The target is the thiamine phosphate synthase/TenI domain-containing protein, and the sequence used may be one domain of it.

Target sequence: MTMKLVILTKSTFFVEEDNILATLFNEGMENLHVYKPGASSLYLERLLSLLPEEHHSKITIHNHYHLKNEFHLAGIHIDNDKATYPSGYKGSIGRSCTDLTTLKKLKKKSDYVFLGNIFDSIEFKEKKSNFNIKQLEEASYQGLIDKHVFAFGGMNIEHAKIVRQLGFGGIVICGDLWQHFDIHRQTDFKTILTHFEKLHKTIS

Starting binder, a nanobody: DVQLVESGGGLVQPGGSLRLSCAASESISSILLLAWYRQGPGEQRELVAVILSSGSTNYADSVKGRFTISRDNAKNMVYLLMSNLRPEDTAVYYCNRFKDQPWGQGTQVTVSS

Co-folded model of the target and the binder:
């Protein structure tokens, strides 16, 4: 009955990010998705180099897929249909899905699929849920939502009960965690770490 | 965690009826999918009926038209009304959240001539 907890980074790099991520790993973070759209390979490589090598196998990247093998990462995640990845790639592949009608097809191509937005976004207020509860319940009953499908979009700690009941294999947290870190007021990481511990205990 | 306790089973003749009950230890209003399962002698447990939070229902082909699942959120009860019972309906019947663990003791239904 254990769901995977996936932490998705903020879309931009920021001061102390490497230190916070390293601390989260030490506190039991097992699945980090580094999501930096538009970032140069150099900046992504710098972030990965700052993180302890022992944690690289817990990291999935959303671009610059050549870095997966260079850093011995967990895998790659493909956010759009037109993205290409190296021929002969044998590692883990995740994909994103916003439409229940295509979910079955994407599941066949992927080790897991992010389905979203399940709820209205905390981080991006204009991003709305793509689904109502009846659609999600029917998809759960039909077996379309299963352990290979992770709930994405608008996730917070209170949603864990609903997400678990629907049969998702994991939950993707972004804004619910990162709202507890204020770059302009930070003096320590207590608030974000306290919230992470709650997430980890509730979800895992 | 909610506990679900089954009752209402018994011995019945073919063509007879029974109503199974499932009492919850706490509110079921927040539970999305509730289900009845059954396990016959030497068989794997199989899904019999599901009721969604919307009230929509789904049934195994073998029981369609004969069984009716319902939920009463005010009383914290789930029911399975079984009619026109057949010997092949003989099983231990279990109530649970859809695809959840652990299982209760169940309630035995025996249909014999």
């Amino acid at each position: 009955m254990t769901m995977k907890l996936v932490i998705l980074t903020k879309s931009t790099f920021f001061v102390e990010e490497d230190n916070i991520l390293a601390t989260l790993f030490n506190e039991g973070m097992e699945n980090l998705h580094v999501y930096k759209p538009g970032a140069s390979s150099l900046y992504l490589e710098r972030l990965l180099s700052l993180l302890p090598e022992e944690h690289h196998s817990k990291i999935t990247i959303h671009n610059h897929y050549h870095l997966k093998n260079e850093f011995h990462l967990a895998g790659i995640h493909i956010d759009n249909d037109k993205a290409t990845y190296p021929s002969g790639y044998k590692g883990s592949i995740g994909r994103s899905c916003t439409d229940l009608t295509t979910l079955k097809k994407l599941k066949k191509k992927s080790d897991y699929v992010f389905l979203g937005n399940i709820f209205d976004s905390i981080e991006f207020k204009e991003k709305k849920s793509n689904f109502n509860i009846k659609q999600l319940e029917e998809a759960s009953y039909q077996g379309l939502i299963d352990k290979h499908v992770f709930a994405f979009g608008g996730m917070n700690i209170e949603h864990a009960k609903i997400v678990r009941q629907l049969g998702f294999g994991g939950i993707v947290i972004c804004g619910d965690l990162w709202q507890h870190f204020d770059i302009h007021r930070q003096t320590d990481f207590k608030t974000i770490l306290t919230h992470f511990e709650k997430l980890h205990k509730t979800i895992s | 965690d909610v506990q679900l306790v089954e009752s209402g089973g018994g011995l019945v003749q073919p063509g007879g009826s029974l109503r199974l009950s499932c009492a919850a230890s706490e509110s079921i209003s927040s539970i999305l999918l509730l289900a009845w399962y059954r396990q016959g002698p030497g068989e794997q447990r199989e899904l019999v009926a599901v009721i969604l939070s919307s009230g929509s229902t789904n049934y195994a082909d073998s029981v369609k038209g004969r069984f009716t699942i319902s939920r009463d959120n005010a009383k914290n009860m789930v029911y399975l009304l079984m009619s026109n019972l057949r010997p092949e309906d003989t099983a231990v019947y279990y109530c649970n959240r859809f695809k959840d663990q652990p299982w209760g003791q169940g309630t035995q239904v025996t249909v014999s001539s």

All structures and binding effects described here were computed; none was measured.

## Trial 1: Q101V

My guess is that Q101V weakened binding to the target. The parent sequence, meaning the best design so far and here still the start, was kept. Gln101 (numbered by simple count along the chain) sat late in CDR3, the third binding loop, and had no lasting contact with the target. With Val101 the model could not place the complex confidently, so there were no new contacts to read. The edit swapped a polar side chain for a greasy one, but the contacts do not explain the loss.

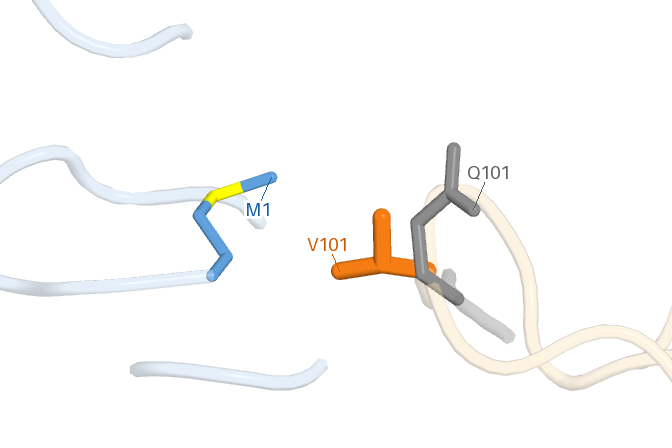
Q101V in CDR3, with the old side chain in gray, the new one in orange and the target's Met1 in blue. Dashes in these pictures mark polar contacts in a single prediction; a bond that most other predictions lack is treated as absent in the text.

## Trial 2: S53Y

Once S53Y was in the sequence, predicted affinity was far lower, and the parent sequence stayed as it was. Ser53, in CDR2, made two hydrogen bonds to the target's Glu137, one from its backbone and one from its side chain. With Tyr53, no reliable placement of the complex came back. Tyrosine also carries a hydroxyl, so polarity alone is a poor explanation; more likely, its large ring was too bulky for a spot that suited a small serine.

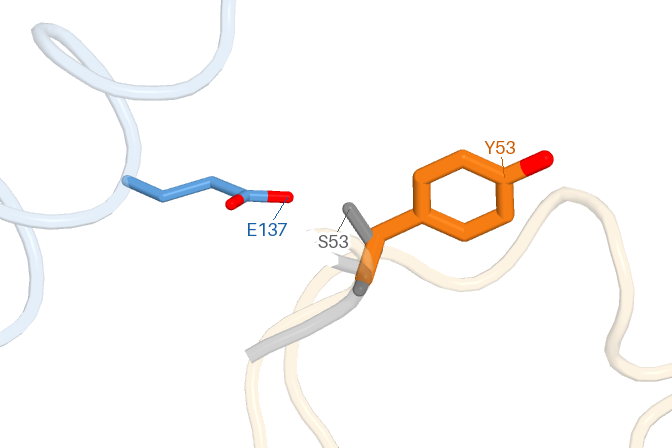
S53Y in CDR2, shown with the target's Glu137.

## Trial 3: Q101T

Q101T, when placed in the parent sequence, unfavorably shifted predicted binding to the target, so Gln101 was retained. Threonine is polar, as glutamine is, but smaller. Again the starting residue had no steady partner on the target, and again the modelled complex with the new residue was too uncertain to interpret. Since a greasy and a polar replacement both scored as losses, greasiness alone cannot be the reason, and the contacts offer no other.

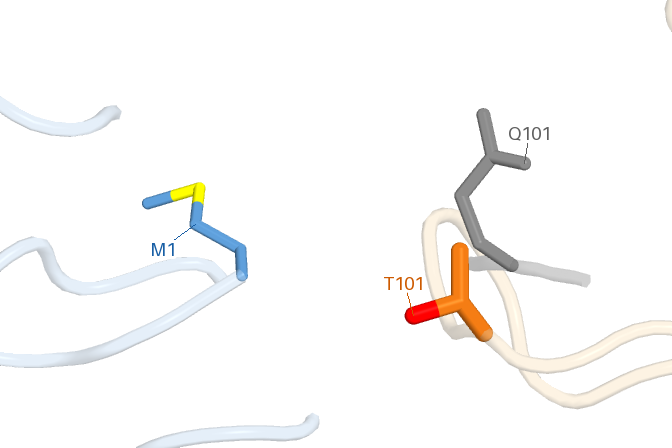
Q101T in CDR3, shown with the target's Met1.

## Trial 4: L52F

My guess is that L52F strengthened binding by a large margin; it was carried forward into the parent sequence. Leu52, in CDR2, rested against the target's Glu137 and Glu138. Phe52 kept both contacts and added Tyr141. The likely reason is that a broader, aromatic side chain covered more of this helical surface and suited the tyrosine's ring.

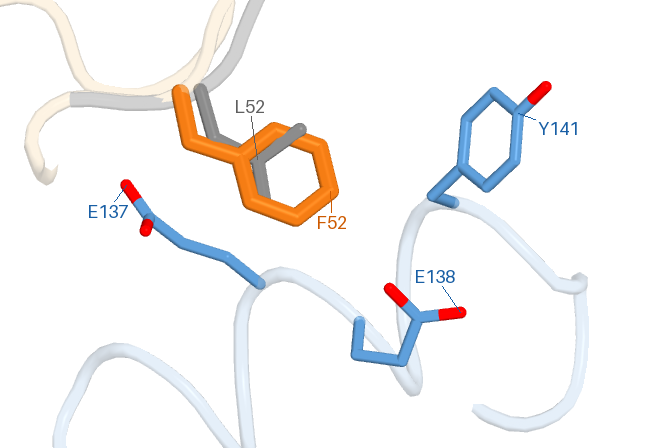
L52F in CDR2, shown with the target's Glu137, Glu138 and Tyr141.

## Trial 5: S54D

Once S54D was in the sequence, predicted affinity was higher, and the edit joined L52F in the parent sequence. Ser54, also in CDR2, had only grazed the target's Lys134 and Glu137. Asp54 lay against Lys134 and formed a salt bridge with it. The gain probably came from opposite charges: aspartate is negative and lysine positive.

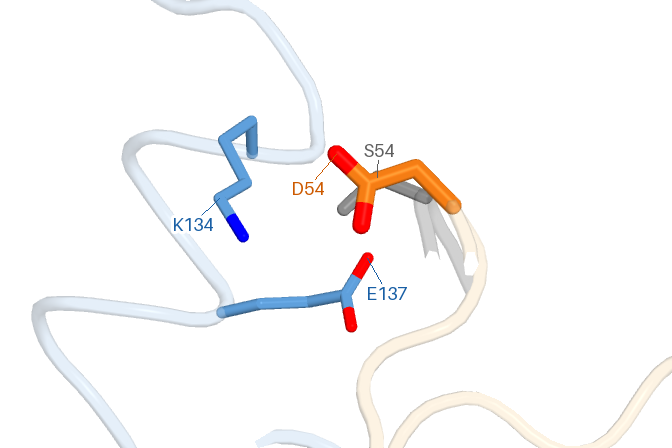
S54D in CDR2, shown with the target's Lys134 and Glu137.

## Trial 6: S53Y

S53Y, when placed in the parent sequence, unfavorably shifted predicted binding to the target, and Ser53 remained. This was the edit from Trial 2, now tried beside Phe52 and Asp54. This time the complex could be read: Tyr53 kept the backbone hydrogen bond to the target's Glu137 but lost the one from the side chain. That fits the earlier inference that a small residue suits this position better than a large ring.

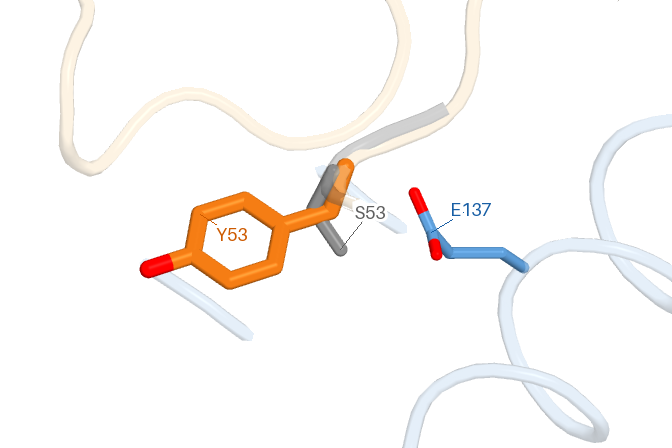
S53Y in CDR2 beside Phe52 and Asp54, shown with the target's Glu137.

## Trial 7: D100E

My guess is that D100E left binding about unchanged, so it was not adopted. Asp100, in CDR3, had no steady contact with the target. Glu100, one carbon longer with the same negative charge, only brushed the target's Arg164. A glancing touch of this kind probably added too little to matter, even between opposite charges.

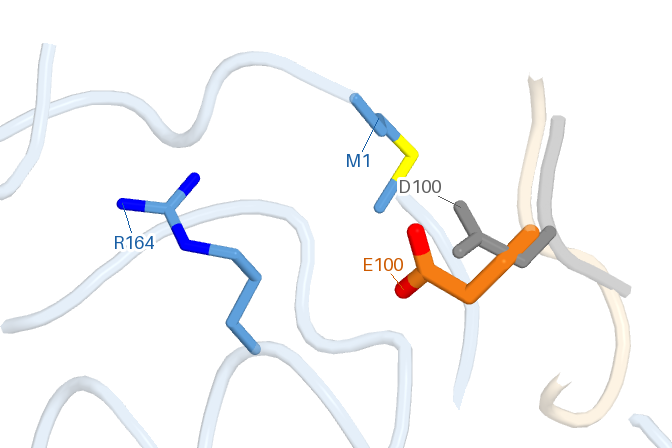
D100E in CDR3, shown with the target's Met1 and Arg164.

## Trial 8: S30N, S53P and S56Y

Once S30N, S53P and S56Y were in the sequence together, predicted affinity was far lower, and none was kept. In the parent sequence, Ser30 in CDR1 made a backbone hydrogen bond to the target's Gln165, Ser53 made its two to Glu137, and the side chain of Ser56 in CDR2 made one to Lys134. No confident arrangement emerged for the triple variant, so the fate of those bonds is unknown. Three small residues that bonded to the target were replaced at once, and the trial cannot say which replacement did the harm.

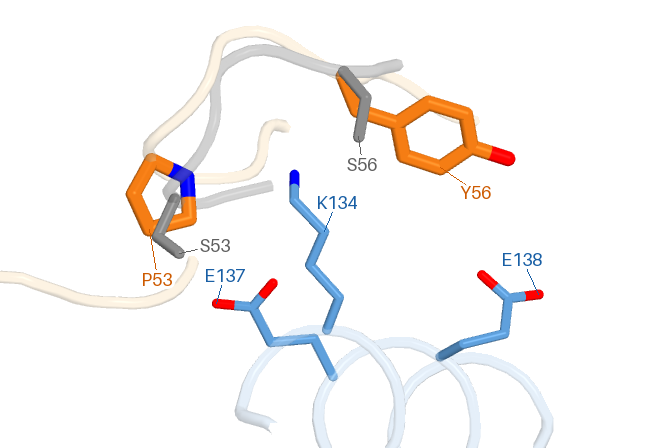
S53P and S56Y in CDR2, shown with the target's Lys134, Glu137 and Glu138.

## Trial 9: I31L, S56D and N58R

I31L, S56D and N58R, when placed in the parent sequence together, favorably shifted predicted binding to the target, and all three were carried forward. Asp56 replaced a hydrogen bond to the target's Lys134 with a salt bridge. Arg58, also in CDR2, kept Asn58's contact with Tyr141 and added a salt bridge to Glu138. In CDR1, Leu31 merely grazed Gln165, as Ile31 had. Elsewhere, the backbone of Leu33 gained a hydrogen bond to Glu137, Phe52 reached Lys134, and Ser30 lost its bond to Gln165. The two new charge pairs are the likeliest source of the gain, though the edits were not separated.

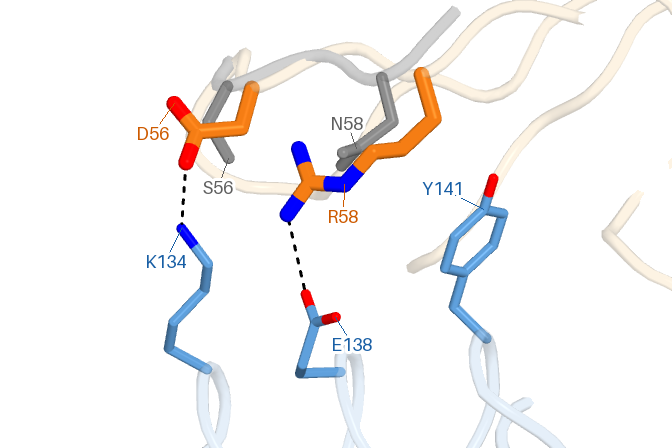
S56D and N58R in CDR2, shown with the target's Lys134, Glu138 and Tyr141.

## Trial 10: D56H

My guess is that D56H weakened binding, and Asp56 stayed in the parent sequence. His56 gave up the salt bridge to the target's Lys134 and only skimmed Glu138. Its neighbors suffered too: Phe52 lost contact with Lys134 and Glu138, and Asp54 no longer lay against Lys134. Histidine has no negative charge to offer a lysine, which probably explains much of the drop.

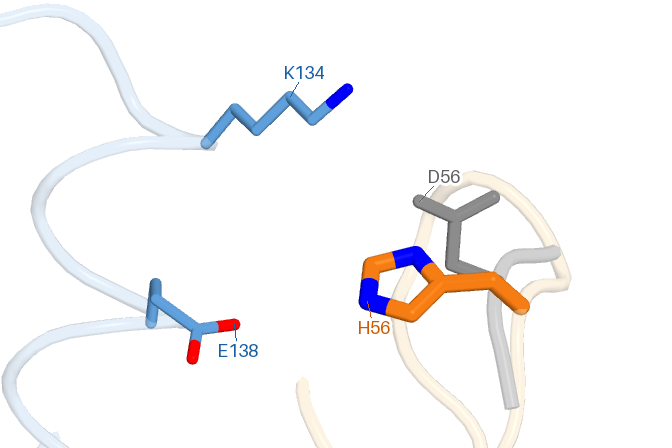
D56H in CDR2, shown with the target's Lys134 and Glu138.

## Trial 11: L32H

Once L32H was in the sequence, predicted affinity was lower, and Leu32 was retained. Leu32, in CDR1, nestled among the target's Ile133, Glu137, Gln165 and Leu166, with a backbone hydrogen bond to Gln165. His32 kept that bond, added a side-chain one to Glu137 and touched Ile162, but lost Leu166. Leu33 also lost its backbone bond to Glu137. A polar ring was perhaps a poorer match than leucine for a partly greasy pocket, and the extra hydrogen bond did not make up for it.

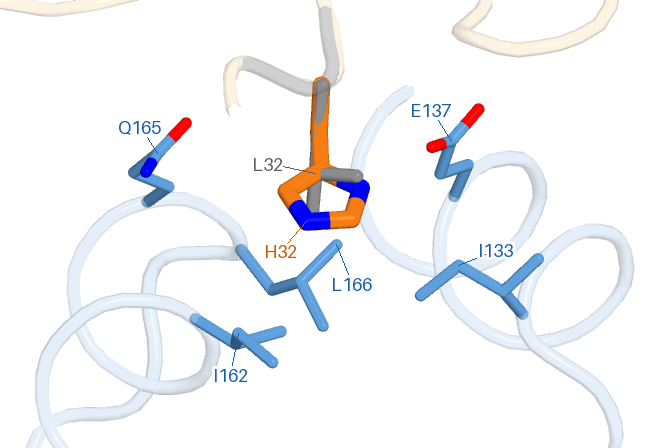
L32H in CDR1, shown with the target's Ile133, Glu137, Ile162, Gln165 and Leu166.

## Trial 12: L33V, R58K and D100M

L33V, R58K and D100M, when placed in the parent sequence together, unfavorably shifted predicted binding to the target by a large margin, and none was adopted. Val33, in CDR1, still touched the target's Glu137 but lost the backbone hydrogen bond. Lys58 kept Tyr141 without the salt bridge to Glu138. Met100 gained contacts with Arg164 and Gln165, where Asp100 had only grazed Met1. The lost polar contacts may have outweighed the new ones, but the trial does not show which edit was responsible.

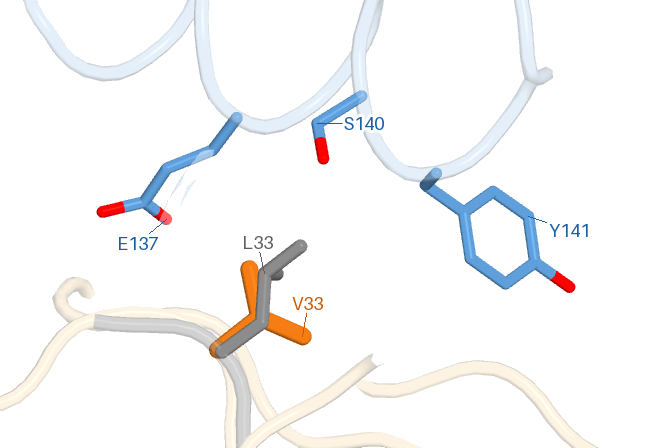
L33V in CDR1, shown with the target's Glu137, Ser140 and Tyr141.

## Trial 13: L31I, F52L and D54S

My guess is that L31I, F52L and D54S together weakened binding, so the parent sequence kept Leu31, Phe52 and Asp54. All three edits restored starting residues. Leu52 touched only the target's Glu137, giving up Lys134, Glu138 and Tyr141. Ser54 lost the salt bridge to Lys134. Ile31 grazed Gln165 just as Leu31 had. Ser30 regained its backbone bond to Gln165, while Leu33 lost its own to Glu137. Less aromatic surface and one fewer charge pair probably account for the loss, in proportions this trial cannot divide.

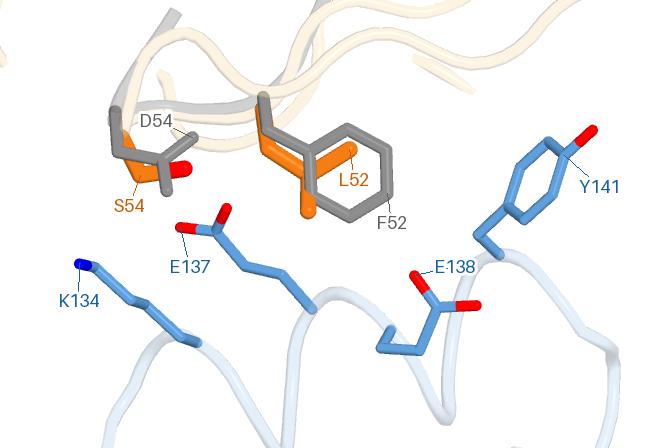
F52L and D54S in CDR2, shown with the target's Lys134, Glu137, Glu138 and Tyr141.

## Trial 14: L32F, F52Y and S53G

Once L32F, F52Y and S53G were in the sequence together, predicted affinity was far lower, and none was kept. The edits altered three contact residues at once: Leu32 in its partly greasy pocket, Phe52 across the target's Lys134, Glu137, Glu138 and Tyr141, and Ser53 with its two hydrogen bonds to Glu137. The model settled on no dependable placement, so there is no contact evidence to show which change mattered. Glycine has no side chain to replace serine's hydrogen bond, but that is only one possible contributor.

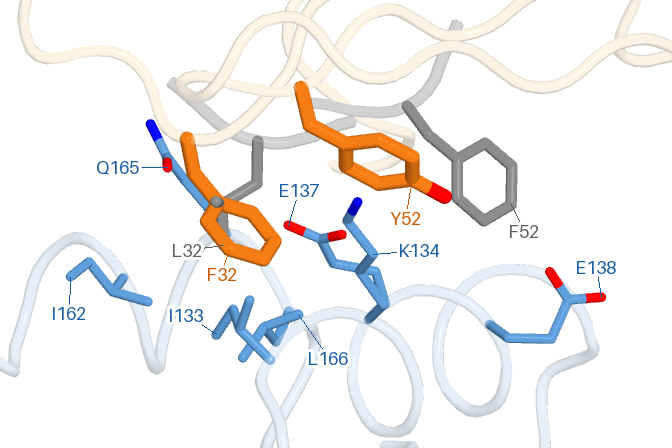
L32F in CDR1 and F52Y in CDR2, shown with the target's Ile133, Lys134, Glu137, Glu138, Ile162, Gln165 and Leu166.

## Trial 15: R58K

R58K, when placed in the parent sequence, left predicted binding to the target about where it was, and Arg58 was retained. Lys58 kept both the salt bridge to the target's Glu138 and the contact with Tyr141. Both side chains are long and positively charged, which likely made them interchangeable here. This also suggests that R58K was not the main problem in Trial 12, though L33V and D100M remain unseparated.

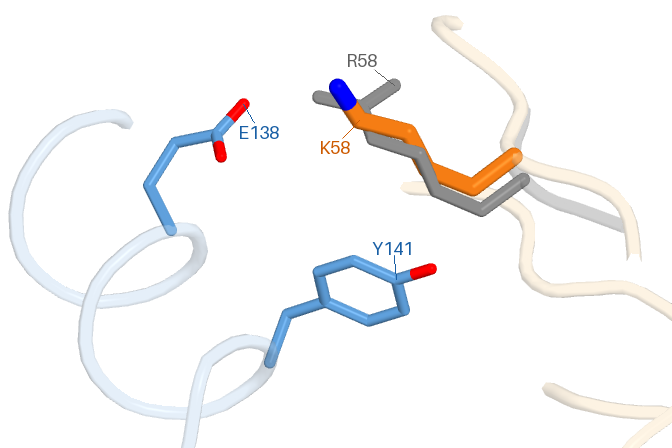
R58K in CDR2, shown with the target's Glu138 and Tyr141.

## Trial 16: R58W

My guess is that R58W weakened binding severely, and Arg58 stayed. Arg58 paired with the target's Glu138 and lay against Tyr141. Trp58 yielded no trustworthy placement, so its own contacts are unknown. Tryptophan is aromatic but uncharged, so it could not replace the salt bridge to Glu138; that missing charge, perhaps along with its bulk, is the probable cause.

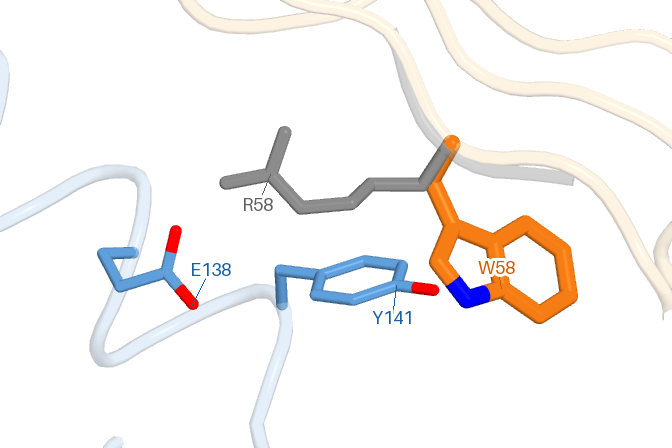
R58W in CDR2, with the variant laid onto the earlier design's pose and the target's Glu138 and Tyr141 shown.

## The best design

The overall best was the design from Trial 9, predicted to bind far better than the start and carrying I31L, L52F, S54D, S56D and N58R: DVQLVESGGGLVQPGGSLRLSCAASESISSLLLLAWYRQGPGEQRELVAVIFSDGDTRYADSVKGRFTISRDNAKNMVYLLMSNLRPEDTAVYYCNRFKDQPWGQGTQVTVSS

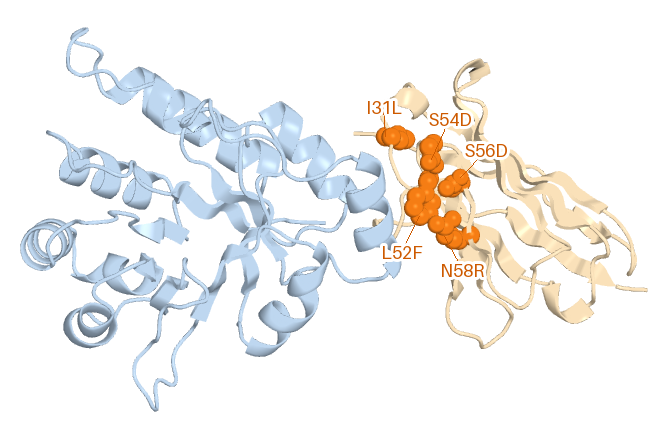
The whole final complex, with the target in pale blue, the binder in pale orange and the side chains that differ from the start as orange spheres.

## What this target wants from a binder

The predictions favor a CDR2 that matches the charges on the target's helix. Positions 54 and 56 call for negative side chains facing Lys134; at 56, histidine was predicted to be worse. Position 58 calls for a long, positive one facing Glu138: arginine and lysine scored alike, while tryptophan fared far worse.

Position 52 favors phenylalanine over leucine, probably for its reach across to Tyr141. Position 53 favors a small serine bonded to Glu137. Tyrosine lost there twice; proline and glycine appeared only in losing groups, so their own effects are unknown.

In CDR1, leucine at 32 suits the pocket around Ile133 and Leu166 better than histidine did. Leucine at 33 is worth keeping, though valine was tried only alongside other edits. Val50 and Phe98 both touch Tyr141 but were never varied.

In CDR3, glutamine at 101 is best left alone, for reasons the contacts do not reveal. At 100, swapping aspartate for glutamate made little difference.

Above all, the predictions caution against bulk at 53, against losing the charge at 56 or 58, and against assuming that a new contact makes up for those it displaces.